User: How does this starting nanobody sit on its target, the Sphingomonas ribonuclease VapC?

Target: MILLDTHVVIWAVIADPHLGEQARAAIRQDRDRRISAMVAWEVAMLARKRRLAFSIPVETWLDRAMIALEARDVPVSREIAQEAGGLPDDVHGDPGDRIMVATARQTGAMLITADRKILAYAAAGHLNAIDARA

Nanobody: QVQLQESGGGLVQPGGSLRLSCTASESILRLLFMGWYRQISGKERELVARIYIILGSTDYSDSVKGRFTITRDNTKNTVYLQMNSLKRGDTAVYYCNAKRVLAPDDDEIWGQGTQVTVSS

A model of the two together, with the target as the first chain:
């Protein structure tokens, strides 16, 4: 089971070279691909802030990305939200990152991410992660 | 393995039109892009037109802009190349081409090719 963070989803579907070959291979080899509902919020926000240029509605883009990656949604459950709020102090930051970490912990998934703070948190034994740029 | 089936090639007079079709063996929504290359006799393959499946953005070679149009039908897993105002210089083998999302570099999918001949 792998969990894809927001930038990994974007990079995969546009073939952005920021997504490294080792990360691409890891995603190809694991057919149990998960995407948090938080990714939908982050993509919609990036599109509103014009950090993503879409020629189609955001909903259509998200639907097509899920199909292209053969991925399944993971909802932000009460249990995930509660754990995200209560993570150890060394992951101090925005709610999106905390929800992503809590989702990976609750599901036992390997998180694919380029976030340096999350990768350091994983190296400390708090979750499993792969560097998306590797 | 995704397979590509081309059709619609043939003989046409200068100024005429043809419509090429390419059907994928599975959902094109799993593809990064589909498109068309051509090989003019004695030359290397060159891009003609490409459609990126998620965004629907298109890319055309300068030699075909305004004359050729790439479109798709997601429900039929098919892309079309409408070729108008054909010139003798458009005579080539036309290859359908695709790439899967997450595919390794240099792992593109090719059709068998269809001959287009523009002759009076």
């Amino acid at each position: 089971m792998i969990l894809l963070d927001t930038h990994v989803v974007i990079w995969a579907v546009i073939a952005d070279p920021h997504l490294g070959e080792q990360a691409r291979a890891a995603i190809r080899q694991d057919r149990d691909r998960r995407i948090s509902a938080m990714v939908a919020w982050e993509v919609a926000m990036l599109a509103r802030k014009r950090r993503l240029a879409f020629s189609i509605p955001v909903e259509t883009w998200l639907d097509r990305a899920m199909i292209a990656l053969e991925a399944r949604d993971v909802p932000v459950s009460r249990e995930i939200a509660q754990e995200a709020g209560g993570l150890p102090d060394d992951v101090h930051g925005d709610p999106g990152d905390r929800i992503m970490v809590a989702t990976a912990r609750q599901t036992g998934a390997m998180l694919i991410t380029a976030d340096r703070k999350i990768l350091a948190y994983a190296a400390a034994g708090h979750l499993n992660a792969i560097d998306a740029r590797a | 393995q995704v397979q590509l089936q081309e059709s619609g090639g043939g003989l046409v007079q200068p100024g005429g039109s043809l419509r090429l079709s390419c059907t994928a063996s599975e959902s094109i929504l799993r593809l990064l892009f589909m498109g068309w290359y051509r090989q003019i006799s004695g030359k290397e393959r060159e891009l003609v037109a490409r459609i990126y499946i998620i965004l629907g953005s298109t890319d055309y070679s300068d030699s075909v802009k305004g004359r050729f149009t790439i479109t798709r039908d997601n429900t039929k897993n098919t892309v079309y190349l409408q070729m108008n105002s054909l010139k003798r210089g458009d005579t080539a083998v036309y290859y359908c081409n695709a790439k899967r999302v997450l595919a390794p570099d240099d792992d593109e999918i090719w059709g068998q090719g269809t001959q287009v001949t523009v002759s009076s």

Model: The nanobody's CDR1 lies against target I14, A15, I67 and E70, and its CDR2 covers V13, W61 and R64. CDR3 rests L102 on target A12, I27 and L69, flanked by salt bridges. Every structure and binding verdict here is computed rather than measured. Numbering runs sequentially along each chain, with no antibody scheme.

User: Should I expect R30->N + L32->V + L55->T + R100->H to boost binding?

Model: No, expect a steep decline. Binder R30 and R100 both form salt bridges with target E70, while the leucines cover target I14, A15, I56 and W61. The variant cannot be placed reliably, so lost charge and hydrophobic surface are only possible causes.

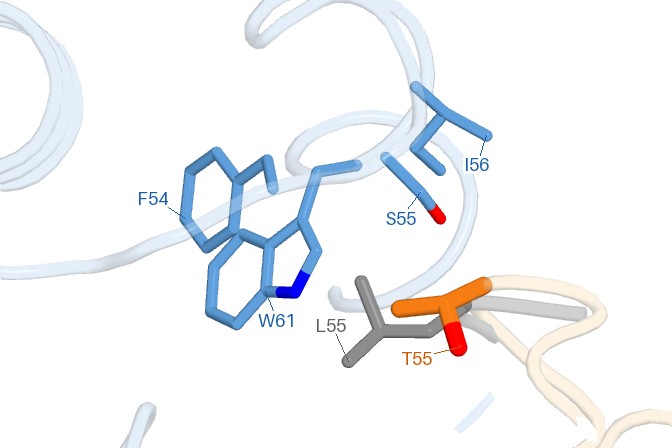
L55->T beside target S55, I56 and W61, with the old side chain gray, the new one orange and target residues blue. Each close-up shows one of several predicted models, with close polar atoms joined by dashes; the discussion ignores those that don't recur across predictions.

User: Is L32->I + I54->Y + R100->K + P104->D better, worse or the same as the incumbent, our best design so far?

Model: Worse, by prediction. Binder I32 loses target I14, and K100 drops the E70 bridge, though Y54 reaches A68. Binder D104 pairs with target R28 but approaches the like-charged E21. No single substitution can be blamed.

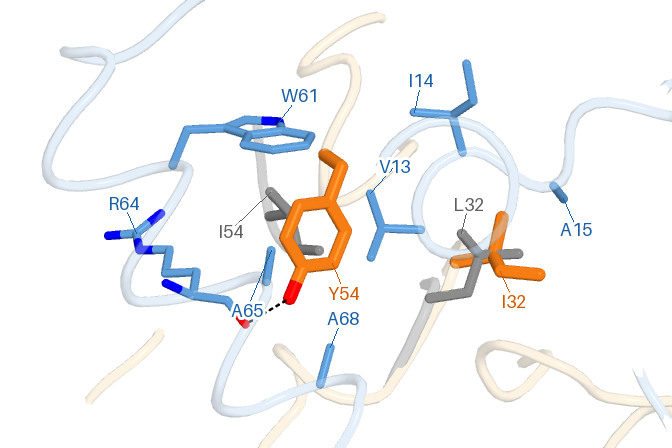
I54->Y and L32->I beside target V13, I14, A15, W61 and R64.

User: Does L29->F + L32->M + L55->N + L102->I disrupt association?

Model: Yes, predicted association is severely disrupted. Binder F29 trades target I67 for R64, M32 loses I14, and N55 leaves W61. Binder I102 gains target R33 but gives up A12, I27 and a backbone hydrogen bond to R28. Thinner hydrophobic packing is a plausible cause.

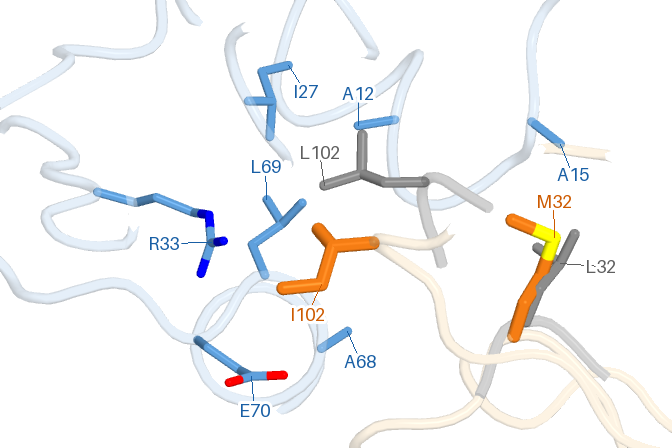
L102->I and L32->M beside target A12, A15, I27, R33 and L69.

User: Consider R30->K + L32->Q + R100->L + V101->P. Does it raise, lower or preserve binding?

Model: It lowers predicted binding sharply. No dependable pose emerges. Leucine cannot keep binder R100's bridge to target E70, and proline may distort CDR3 where it meets target A68.

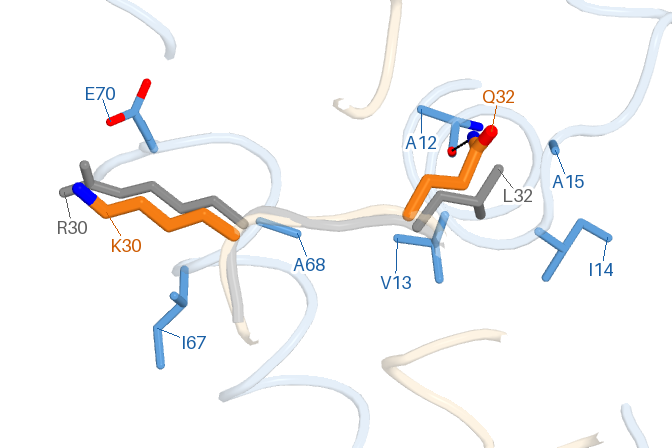
L32->Q and R30->K beside target I14, A15 and E70.

User: Before I order L29->Y + V101->W + L102->Y + P104->W, does it hurt binding?

Model: Yes, modelled binding suffers badly. The original side chains fit against target I67, A68, I27 and R28. These aromatics together may be too bulky, although the pose is too uncertain to tell.

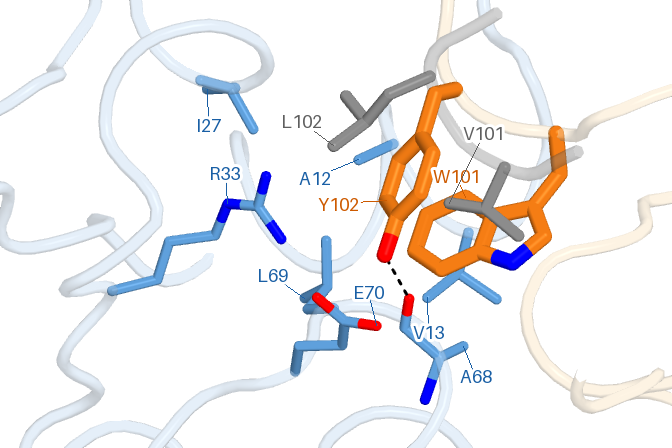
L102->Y and V101->W beside target A12, I27, A68 and L69.

User: Is L29->N + R30->K + L32->A + I54->V worse than the incumbent?

Model: No, it is predicted to be better and becomes the incumbent. Binder N29 only grazes target I67, but K30 keeps the E70 bridge, A32 still covers I14 and A15, and V54 adds A65. Binder Y52 now meets target I14, and binder L55 trades target I56 for F54. Smaller side chains may let the loops settle differently, though none earns individual credit.

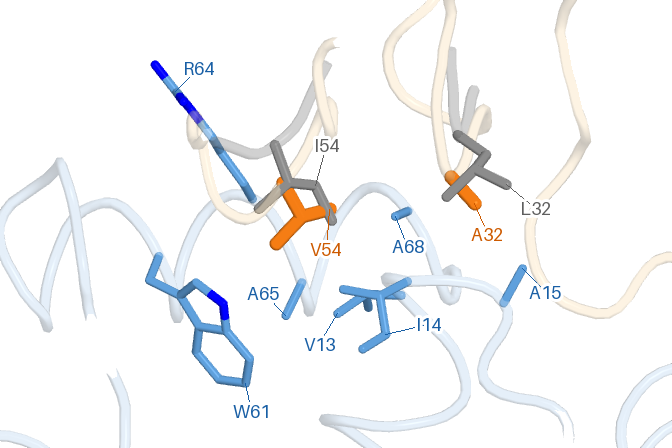
I54->V and L32->A beside target V13, I14, A15, W61 and A65.

User: Should I expect V54->E to boost binding?

Model: No, expect a large decline. The glutamate holds on to target R64 but loses valine's contacts with V13, W61 and A65. Despite the nearby arginine, this site appears to prefer a nonpolar group.

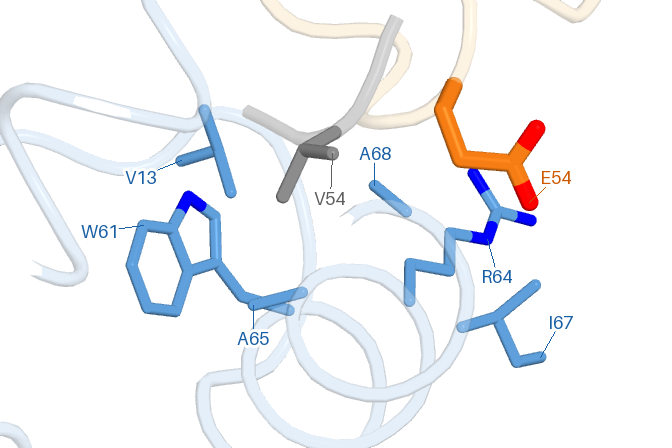
V54->E beside target V13, W61, R64 and A65.

User: Is V101->I better, worse or the same?

Model: Worse in the prediction. The binder's valine touches target A12 and L69, whereas isoleucine shifts to V13 and A68. Both are hydrophobic, so shape probably makes the difference.

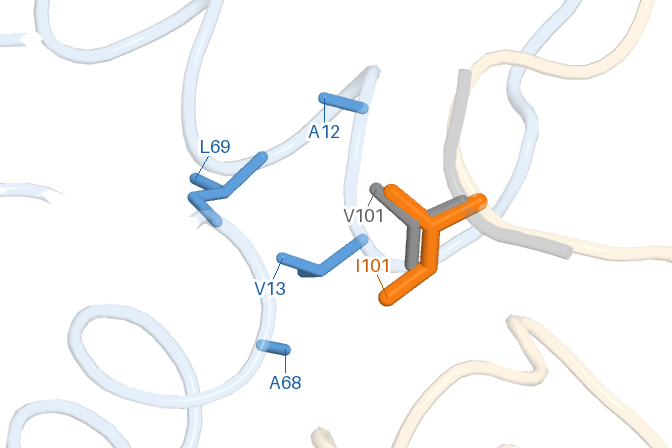
V101->I beside target A12, V13, A68 and L69.

User: Does L102->F disrupt association?

Model: No, predicted association improves, and F102 is carried forward. It keeps target I27, L69 and the backbone hydrogen bond to R28, adding A12, L19 and R33. The ring seems to fill a largely hydrophobic hollow more completely than leucine.

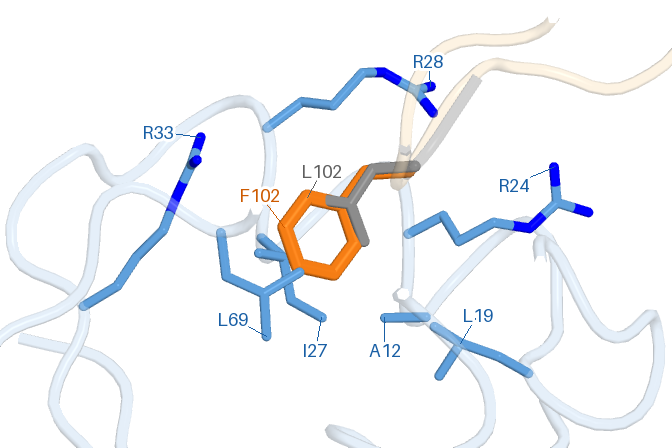
L102->F beside target A12, L19, I27, R33 and L69.

User: Consider A32->Y + V54->R + V101->W + D105->R. Does binding rise, fall or hold?

Model: It is expected to fall a long way. Without a trustworthy pose, I can only infer crowding where the small residues meet target I14, V13 and A12, and repulsion where binder D105 pairs with target R24.

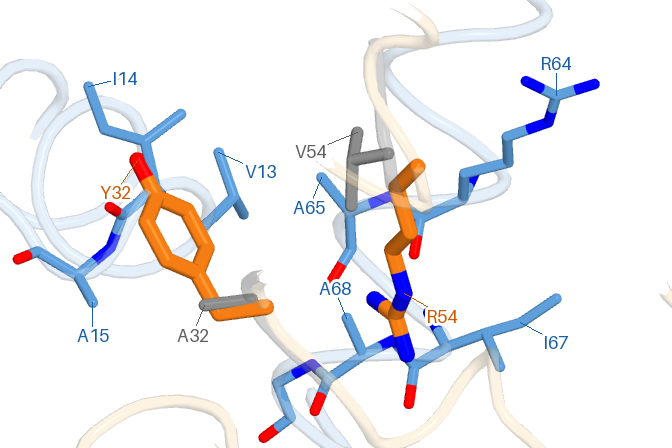
V54->R and A32->Y, laid onto the incumbent's pose, beside target V13, I14, A15 and R64.

User: Before A103->Y goes on the order sheet, does it hurt binding?

Model: Yes, predicted binding suffers greatly. The tyrosine retains alanine's backbone hydrogen bond to target R24 and adds packing against R28. These contacts do not explain the loss.

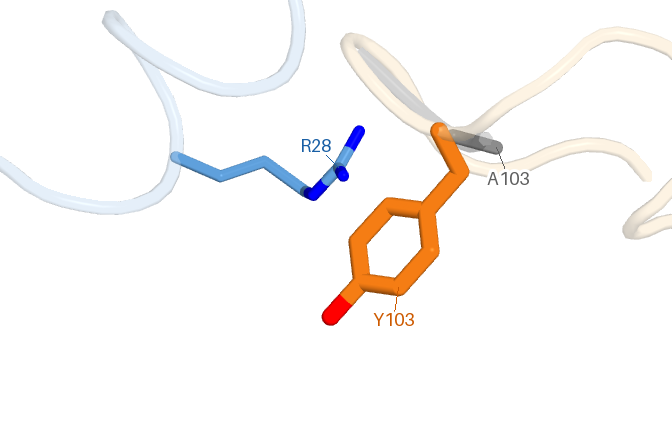
A103->Y beside target R28.

User: Is K30->M + V54->I + K99->L + P104->K worse than the incumbent?

Model: Yes, it is computed to be far worse. Its placement is unresolved, but methionine cannot form the salt bridge to target E70, and binder K104 would bring positive charge toward target R28. Either could contribute.

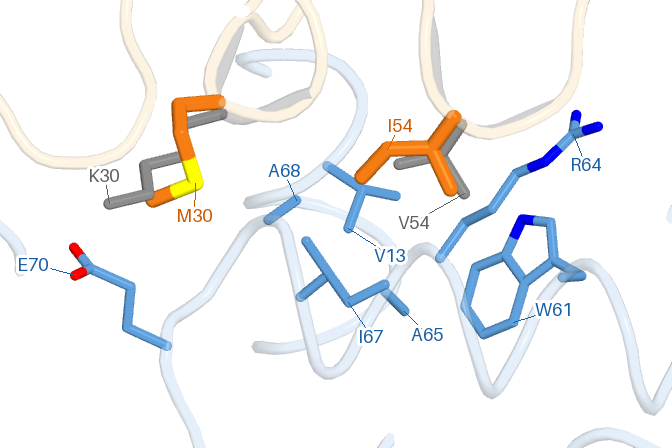
V54->I and K30->M, laid onto the incumbent's pose, beside target V13, W61, R64 and E70.

User: Should I expect a boost from F102->S?

Model: No, expect a major decline. No convincing complex is predicted. Small, polar serine presumably cannot replace the ring's packing against target A12, L19, I27 and L69, which suggests this position is an anchor.

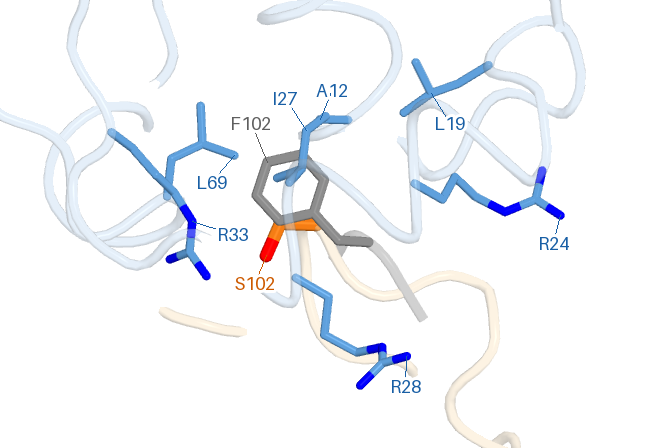
F102->S beside target A12, L19, I27 and L69.

User: Is D105->W better, worse or the same?

Model: Much worse, as modelled. The aspartate's salt bridge to target R24 disappears and the nanobody adopts a different pose, with tryptophan against target I27, R28, R33 and L69. It may compete for the surface that binder F102 occupies in the incumbent.

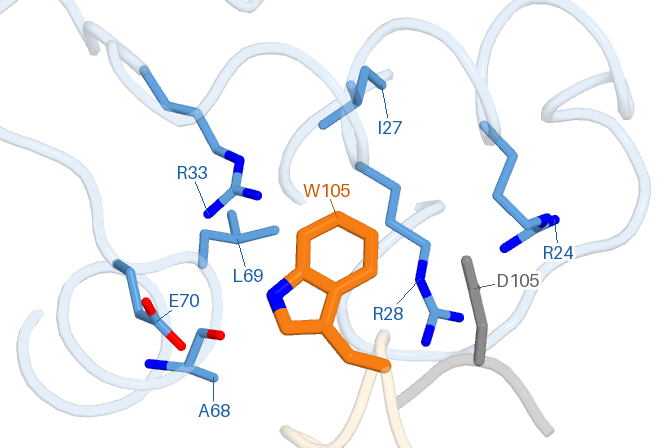
D105->W, with the old binder laid onto the new pose, beside target R24, I27, R33 and L69.

User: Does A32->Y + V54->W + L55->F + D105->E disrupt association?

Model: Yes, heavy disruption is predicted. The incumbent's compact A32 and V54 fit against target I14, A15, V13 and W61, where large rings may lack room. With no reliable pose, the cause stays open.

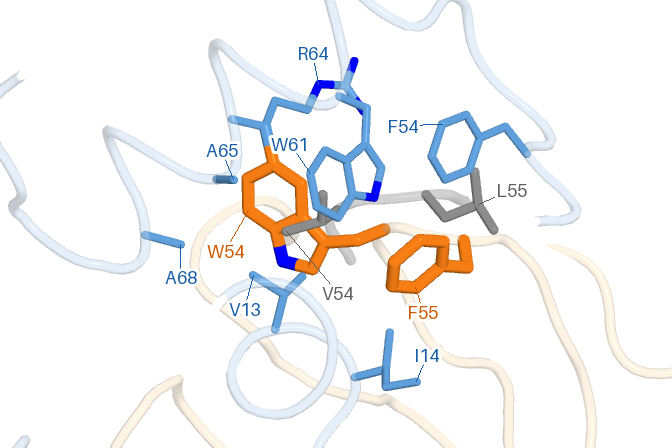
V54->W and L55->F beside target V13, I14, F54 and W61.

User: Consider F33->L + L55->I + K99->G + V101->D. Does it raise, lower or preserve binding?

Model: It lowers expected binding drastically. The new contacts are uncertain, but glycine removes the side chain touching target A15, and aspartate would put a charge against nonpolar target A12, A68 and L69.

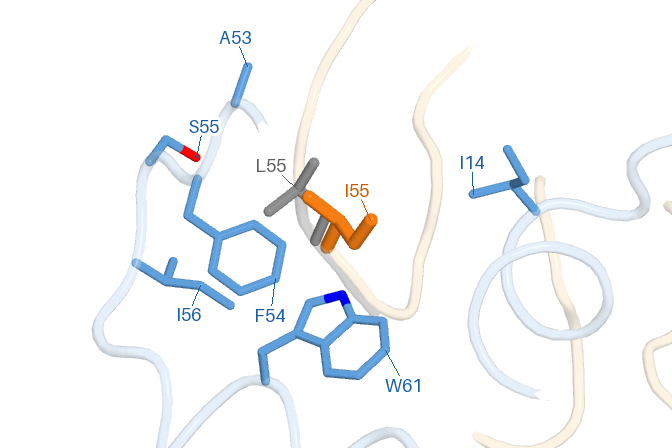
L55->I, laid onto the incumbent's pose, beside target F54, I56 and W61.

User: Before I order L55->Y, does it hurt binding?

Model: No, it is predicted to help, and this variant becomes the incumbent. The tyrosine keeps target F54 and W61, gives up I56, and reaches V13 and I14. Its ring plausibly spans this hydrophobic patch better than leucine does.

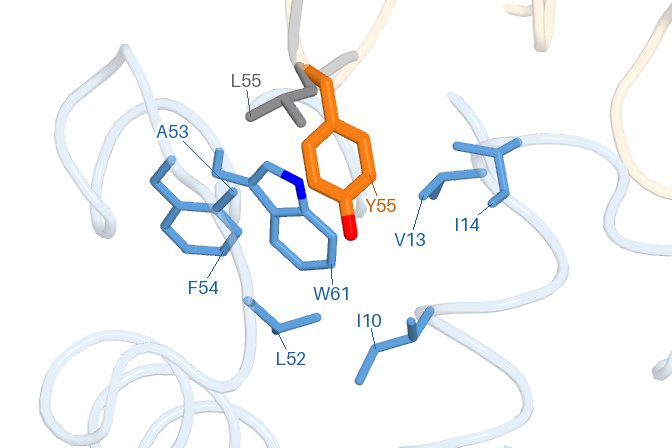
L55->Y beside target V13, I14, F54 and W61.

User: Which design is best overall?

Model: The one carrying L29->N + R30->K + L32->A + I54->V + L55->Y + L102->F. Its interface is confidently modelled, and its predicted binding is far better than the starting design's.

Final sequence: QVQLQESGGGLVQPGGSLRLSCTASESINKLAFMGWYRQISGKERELVARIYIVYGSTDYSDSVKGRFTITRDNTKNTVYLQMNSLKRGDTAVYYCNAKRVFAPDDDEIWGQGTQVTVSS

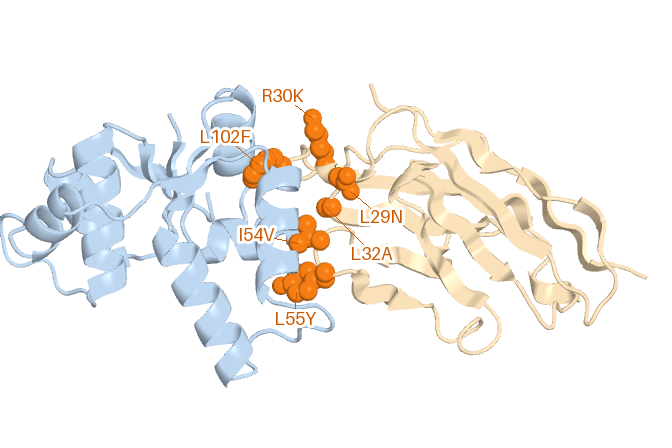
The final complex, with the target pale blue, the binder pale orange and side chains that differ from the start as orange spheres.

User: What does this target want from a binder?

Model: The predictions favor aromatic side chains on two hydrophobic patches: binder F102 against target A12, L19, I27 and L69, and binder Y55 against target V13, I14, F54 and W61. Beside these they favor compact, nonpolar binder residues, namely V54, V101 and A103, and possibly A32, which is never varied alone. The favored design also keeps salt bridges from binder D105 to target R24 and from binder K30 to target E70, though the latter's contribution is not isolated.

On the binder, the predictions argue against a negative charge at 54, a small polar residue at 102, and added bulk at 101, 103 or 105. Larger side chains seem to pay off only where the target has hydrophobic space left to fill.